# Substitutions in a minibinder against a flavin reductase family protein

The target was a flavin reductase family protein from Actinomycetes.

Target sequence: MTTTDPPGDVDLSGGERLRSVLRHHPAGVVVVTAAGPQGPAGCTVSSFSSASLRPPLVSLCLDHASTTWAAVRHSSRLAVHLLDARHRDLAARFAGRWDDRFGPATPWHPDDDGVPWLRTGTARLRCTVHRAVDVGDHALVIADVRRIDPGEAANPLVYLTGRYGVHTPL

Starting binder sequence: MRRTNAELRQMSDEELRAYARERAAEKRAYARSDPGGREALAIIARRNPDPEEAAAQFMYEHLKVRRQSKSDDDFDFEIN

Here is the predicted structure of the unmutated complex.
């Protein structure tokens, strides 16, 4: 983002224009979970990426206003659940209203530290925070991967143009 | 019962702490309505000698950050 917007744009147009362009860039979909003193937290994230193999690090962004970020910041612990084609409803649930996330429709249990494990059947990563950096309205979280449940290979869930989809190879 | 970010910005510190305590108690009660939530709270309480106060302080710190956000929608998935 430059310090100067094109003539004719409103104050919010830079971020809105960026969102408009980024809608056409496909993203893998995960659910991030954590726990704080008030109980479980979790949200759907489309910014997940690998960061390093040695050591094994991943990255993701969490909105500063998110209760999931608050729980991650407080505990320095999180879990990441890679999603596949079966998990459109789960992804939508963790992007929607809170009272639907950890209810009966979501099979889960806490781990030994209280971090929610969702029973997705997919790869799941148990992590600790390596570092977090404020980047505008989000925290960029770099996380140490401490445990990997590999799950079964399946067609990954993809977010593109505001819709959930899958990968179709060429 | 959920306040907008603009309403939160208008609260005194004392008011925000009282609201945070109420909100934390609501979230803990919701967690207790589920066996997994009860187990998670018990695990967390082993590390917190005053879990009710820890939850209130946690919510207070969160709301101080939350109220600076321009958007009330989509970024705060808390409920009651």
């Amino acid at each position: 983002m430059t310090t100067t917007d094109p003539p004719g744009d409103v104050d919010l147009s830079g971020g809105e224009r960026l969102r408009s362009v980024l809608r056409h860039h496909p993203a893998g979909v995960v659910v991030v979970t954590a726990a704080g003193p008030q109980g479980p937290a979790g949200c759907t994230v489309s910014s997940f990426s690998s960061a390093s193999l040695r050591p094994p690090l991943v990255s993701l962004c969490l909105d500063h206003a998110s209760t999931t970020w608050a729980a991650v910041r407080h505990s320095s612990r999180l879990a990441v659940h890679l999603l596949d084609a079966r998990h459109r409803d789960l992804a939508a649930r963790f992007a929607g209203r809170w009272d639907d996330r950890f209810g009966p429709a979501t099979p889960w249990h806490p781990d030994d530290d209280g971090v929610p494990w969702l029973r997705t059947g997919t790869a799941r990563l148990r992590c600790t925070v390596h570092r977090a950096v404020d980047v505008g309205d989000h925290a960029l979280v770099i996380a140490d991967v401490r445990r990997i449940d590999p799950g079964e290979a399946a067609n990954p869930l993809v977010y593109l143009t505001g819709r959930y989809g899958v990968h179709t190879p060429l | 019962m959920r306040r907008t970010n603009a309403e939160l910005r208008q609260m005194s510190d004392e008011e925000l702490r009282a609201y945070a305590r109420e909100r934390a108690a609501e979230k803990r009660a919701y967690a207790r309505s589920d066996p997994g939530g009860r187990e998670a709270l018990a695990i967390i309480a082993r590390r917190n000698p005053d879990p009710e106060e820890a939850a209130a302080q946690f919510m207070y710190e969160h709301l101080k950050v939350r109220r600076q956000s321009k958007s009330d929608d989509d970024f705060d998935f808390e409920i009651n």

Every structure and every effect on binding described here was computed, not measured.

## Helix 2 and the C-terminal tail

The first trial made K70R in the binder's tail, where the lysine only grazed target L12. The variant was predicted to bind as well as the starting design, which remained the reference, the best design so far. The arginine found no lasting partner, suggesting that this position lay at the fringe of the interface.

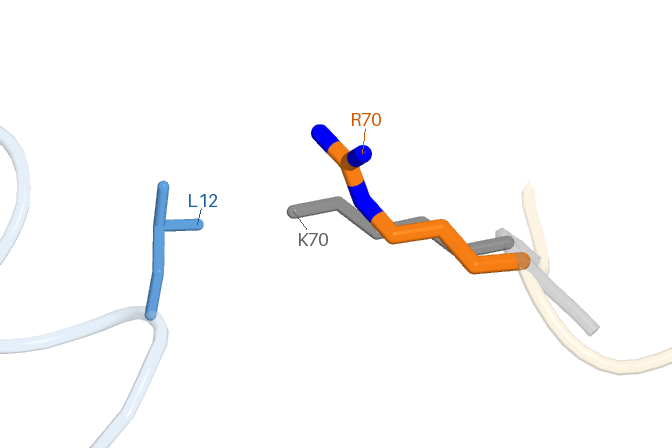
K70R near target L12, with the old side chain in gray, the new one in orange and target residues in blue. Each close-up shows one of several predicted models, with close polar atoms joined by dashes; the text counts only contacts that most of the models share.

R28K changed a helix 2 arginine that hydrogen-bonded to the backbone of target P37 and lay against target Q38. In predicted binding, this was a step backward from the reference. Lysine kept the Q38 contact but not the hydrogen bond, and binder F77 left target A95. With the charge conserved, the reach and geometry of the guanidinium group were probably what mattered.

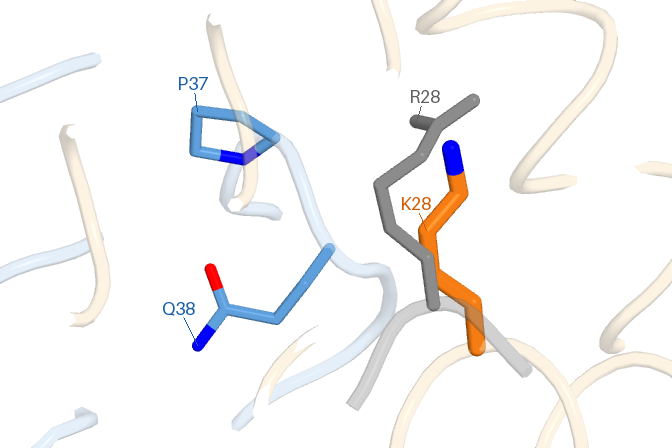
R28K beside target P37 and Q38.

K70E+E78P altered two tail residues, the lysine that brushed target L12 and a glutamate without a stable contact. Modelled binding was on par with that of the reference, so neither was kept. E70 stayed free, P78 rested on target Y159, and the backbone of binder I79 bonded to target S46. Binder F77 lost target A95, which may have offset these gains.

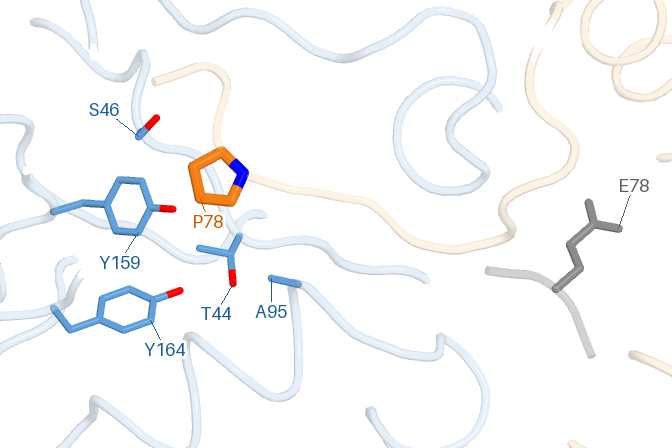
E78P among target T44, S46, A95, Y159 and Y164, with the old binder laid onto the new pose.

Y30L+L41F replaced a helix 2 tyrosine that touched target D99 and bonded to its backbone, and a helix 3 leucine that lay against target Q38. The variant was predicted to be a far worse binder than the reference. L30 touched target D99 and D100 without the hydrogen bond, while F41 spread across target Q38, G39 and P40. The pose shifted, and despite new contacts elsewhere, binder R28 lost target P37 and Q38, and binder K27 lost target W98. The missing hydroxyl, the bulkier ring or both could have been responsible.

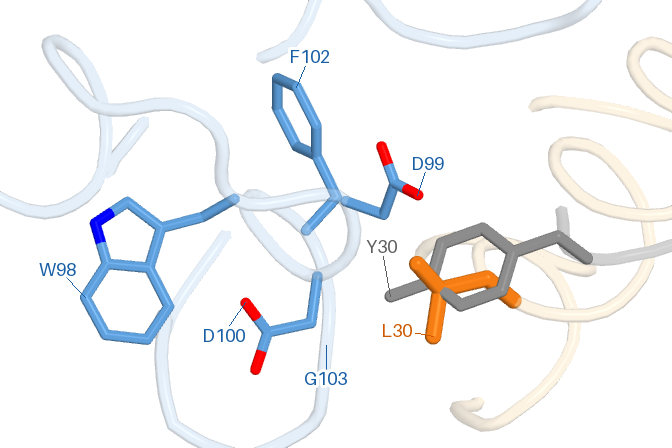
Y30L with target W98, D99, D100, F102 and G103.

R28Y put an aromatic ring in place of the arginine that held target P37 and Q38. For computed binding, it was a large step back from the reference. The variant could not be placed on the target with confidence, so its contacts could not be read. A rigid tyrosine presumably could not reproduce the arginine's approach to the backbone.

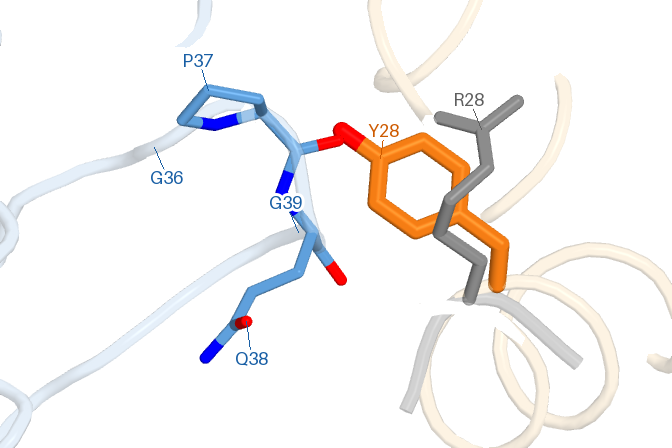
R28Y laid onto the earlier design's pose, beside target G36, P37, Q38 and G39.

## Helix 3, its adjoining loop and the tail

I44R+E78D changed a helix 3 isoleucine seated on target A35 and G36, along with the unengaged tail glutamate. Predicted binding was worse than that of the reference. R44 hydrogen-bonded to target H74 and D78 formed a salt bridge with target R19, but the isoleucine's packing was gone and binder A54 left target P37. The new polar contacts apparently did not repay the lost nonpolar fit, though neither substitution was tested alone.

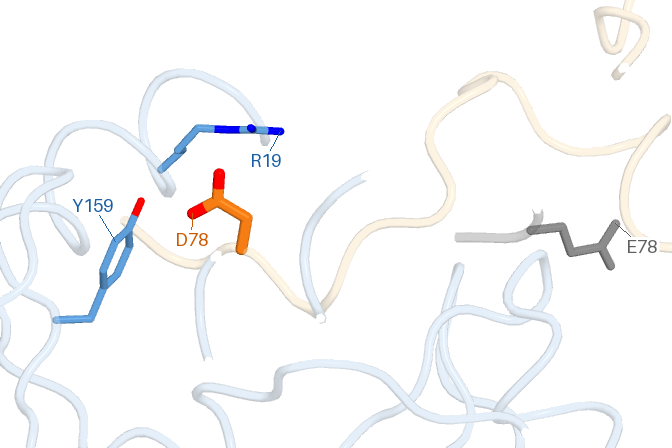
E78D with target R19 and Y159, the old binder superposed on the new pose.

N48Y replaced an asparagine in the loop after helix 3 that had no consistent contact with the target. The variant was predicted to be a better binder than the reference, and it became the new reference. The tyrosine lay against target P37 and H74 and hydrogen-bonded to the histidine, while binder A40 gained target W108. A ring with a polar tip seemed well suited to covering a proline and bonding to an imidazole at once.

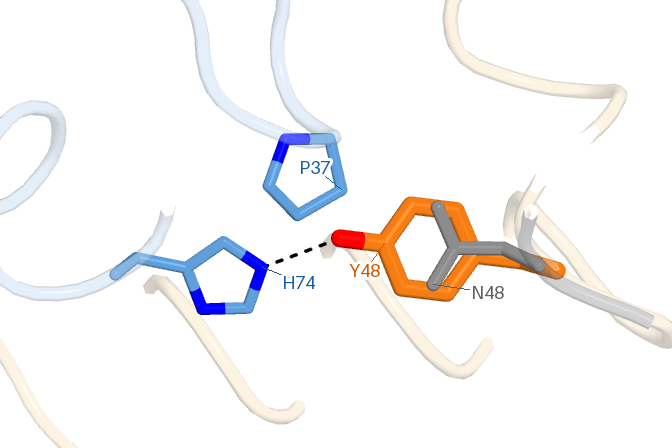
N48Y beside target P37 and H74.

On this N48Y background, F77D exchanged a tail phenylalanine that touched target T44, A95 and Y159. In modelled binding it was neither a gain nor a loss, and the reference stood. The aspartate merely skimmed target A95, but binder I79 picked up target T44, so the tail may have compensated by rearranging.

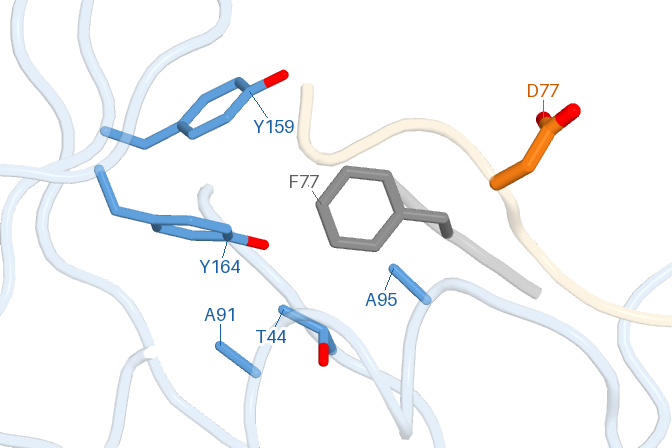
F77D among target T44, A91, A95, Y159 and Y164.

## The helical face and the tail

K27I changed a helix 2 lysine that lay along target Q38 and W98. Computed binding matched that of the reference, and the substitution was not kept. Isoleucine retained only the Q38 contact, and the binder's tail lost contacts with target G96, C43 and S46. Neither these nor the lysine's contact with the tryptophan appeared essential.

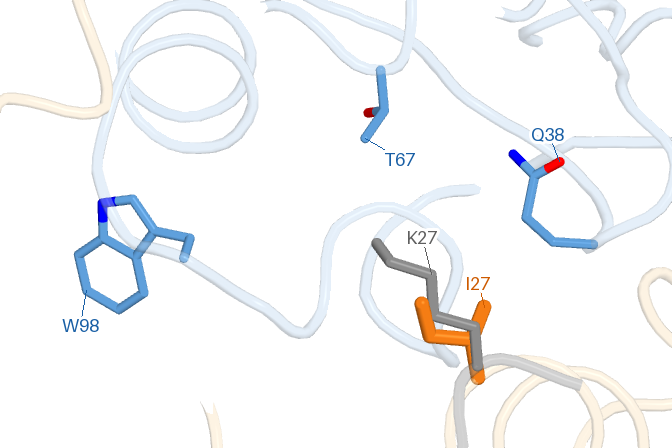
K27I with target Q38, T67 and W98.

F58W+D76F enlarged a helix 4 phenylalanine nestled among target P37, Q38, A70, A71 and H74. It also replaced a tail aspartate that touched target C43 and S66 and hydrogen-bonded to target T67 and T68. The variant was predicted to bind worse than the reference. W58 traded target Q38 for G36, F76 only grazed target Y159, and binder Y48 lost its bond to target H74. The indole may have crowded that histidine, although its effect could not be separated from the tail change.

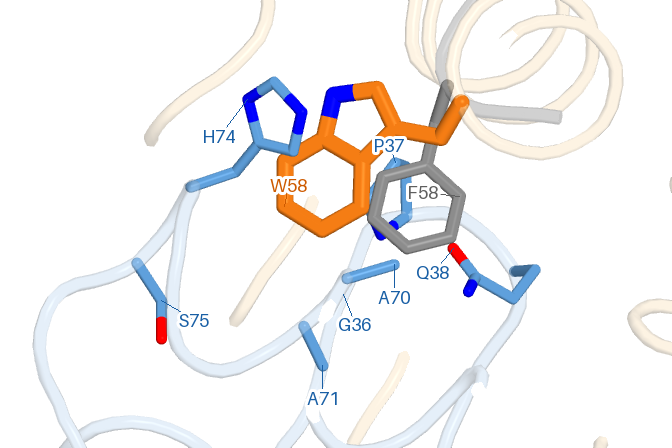
F58W among target G36, P37, Q38, A70, A71 and H74.

N80W replaced the binder's last residue, which lightly touched target R19, L22, R23, S46 and Y159. In predicted binding, this brought neither gain nor loss, leaving the reference unchanged. W80 bonded to target R19 through backbone, but its ring found no steady packing, which probably explained why the added bulk did so little.

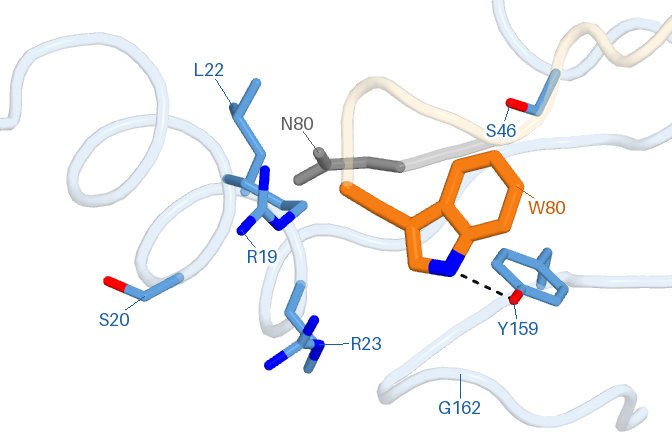
N80W near target R19, L22, R23, S46 and Y159.

H62A truncated a helix 4 histidine resting on target S66, T67 and A70. Modelled binding was weaker than that of the reference. Alanine made no lasting contact, and binder D76 lost target S66, although binder L41, M59 and V65 gained contacts. This patch seemed to need a side chain long enough to reach it.

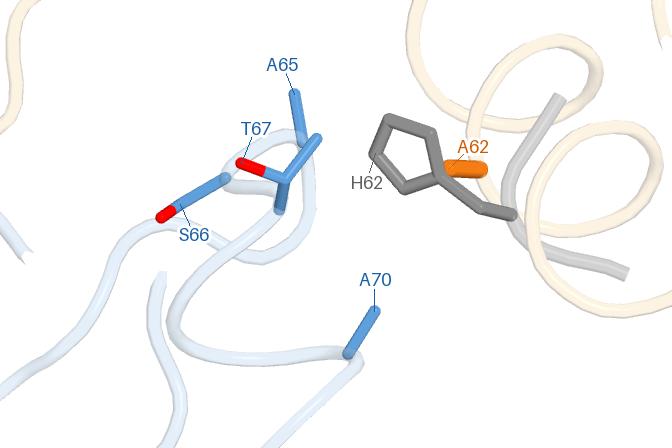
H62A opposite target A65, S66, T67 and A70.

I43M+F75N changed a helix 3 isoleucine lying on target P110, D113 and G114, and a tail phenylalanine lying on target G96 and R97. The variant was computed to be a poorer binder than the reference. M43 kept the old contacts and added target D112, while N75 touched target A95 and bonded to its backbone. However, binder R28 lost target P37 and Q38, and binder I44 lost target A35. Those indirect losses were a plausible cause, whichever substitution produced them.

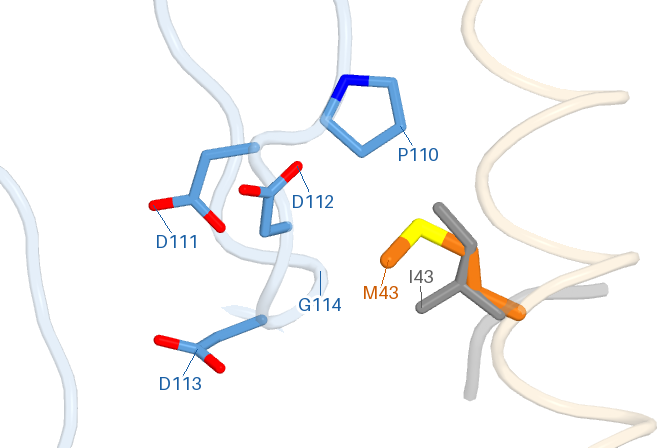
I43M beside the target stretch from P110 to G114.

R28Q+F75Y replaced the arginine on target P37 and Q38 and the phenylalanine on target G96 and R97. For predicted binding, the pair was neither an advance nor a setback, and it was not carried forward. Glutamine preserved both of the arginine's contacts, including the backbone hydrogen bond, and tyrosine packed as phenylalanine had. Taken with R28K, this suggested that position 28 needed a well-placed donor more than a positive charge.

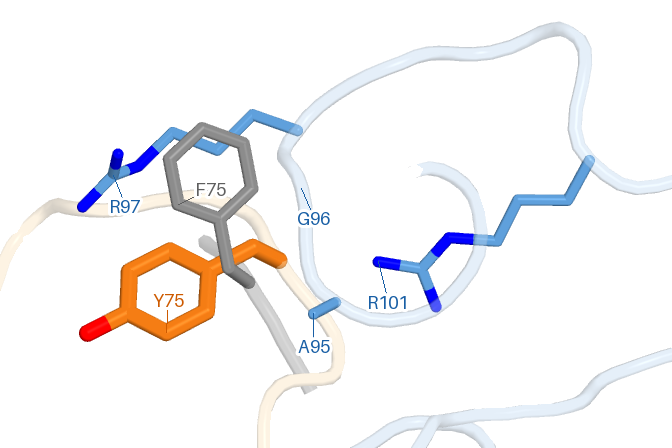
F75Y with target A95, G96, R97 and R101.

A54M lengthened a helix 4 alanine that sat against target P37. Computed binding fell below that of the reference. Methionine still touched the proline, while in the tail D76 lost target S66 and E78 moved away from the like charge of target D63. These contacts did not clearly explain the result, though there may have been little room for a larger residue.

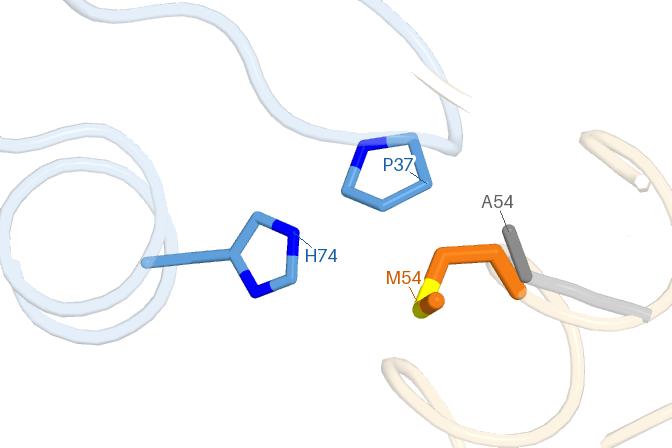
A54M beside target P37 and H74.

## The rim around target W98 and the tail

Y30H+D76Q changed the tyrosine that lay on target W98 and D99 and bonded to the D99 backbone, plus the aspartate that engaged target C43, S66, T67 and T68. The variant was predicted to bind better than the reference and took its place. Histidine kept the tyrosine's packing and hydrogen bond, whereas Q76 had no stable partner. Binder E26 gained target W98, binder H62 bonded to the backbone of target A65, and binder I79 reached target T44, as other tail contacts fell away. Better seating of the helices may have outweighed those losses, but neither substitution could be credited alone.

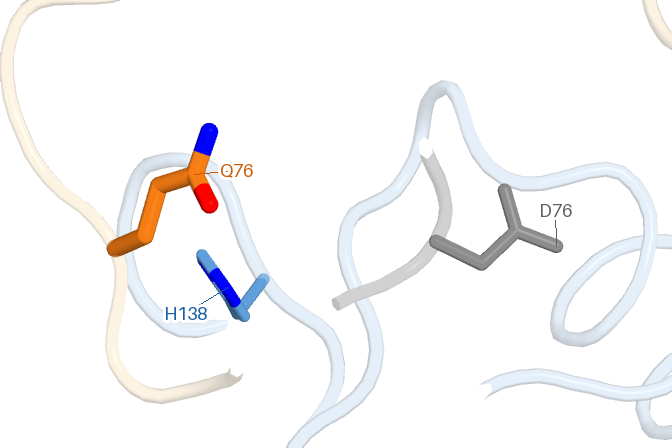
D76Q near target H138, with the old binder overlaid on the new pose.

On that new reference, D34N+N80Q altered a loop aspartate that skimmed target F102 and W108, and the terminal asparagine, by then without a steady contact. In modelled binding this was neither a gain nor a loss, and the reference stayed. N34 bonded to the backbone of target F102, Q80 brushed the surface around target L22 and Y159, and binder I79 lost target Y164. These peripheral changes may have cancelled out.

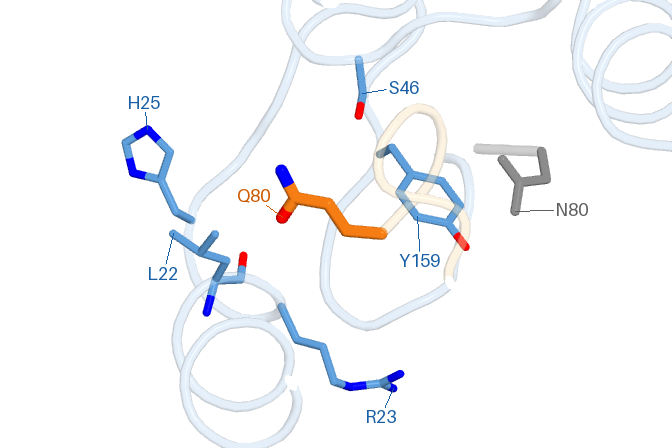
N80Q near target L22, R23, H25, S46 and Y159, with the old binder laid onto the new pose.

## The whole interface

The best design carried Y30H+N48Y+D76Q. It was predicted to bind far better than the starting design, with a confidently modelled interface.

Final binder sequence: MRRTNAELRQMSDEELRAYARERAAEKRAHARSDPGGREALAIIARRYPDPEEAAAQFMYEHLKVRRQSKSDDDFQFEIN

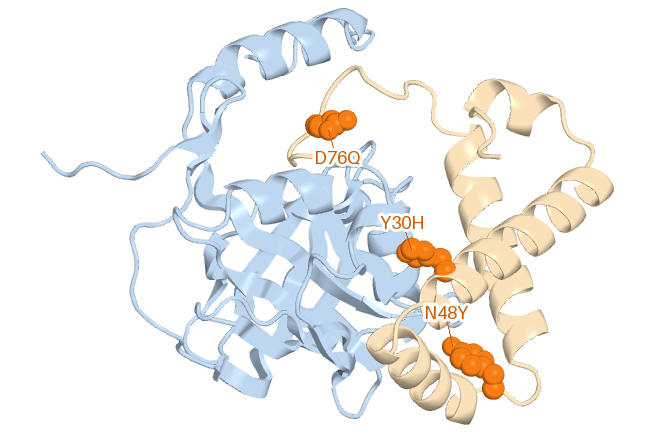
The final complex, with the target in pale blue, the binder in pale orange and the side chains that differ from the start as orange spheres.

The predictions favored a binder that enclosed the target's P37 and Q38 loop and the neighboring helix bearing A70 and H74. On the binder, that meant a donor at 28, arginine or glutamine, that reached the target backbone, together with tyrosine at 48, a small residue at 54 and histidine at 62. They also favored a hydrogen-bonding ring at 30 against target W98 and D99, and keeping L41, I43, I44 and F58, although that evidence came from paired substitutions.

The changes to avoid, by these predictions, were lysine or tyrosine at 28, truncation at 62, extra bulk at 54 and possibly at 41 and 58, and perhaps a charge at 44. The tail tolerated varied side chains, and its shifting contacts seemed to count for less than a close fit around target P37.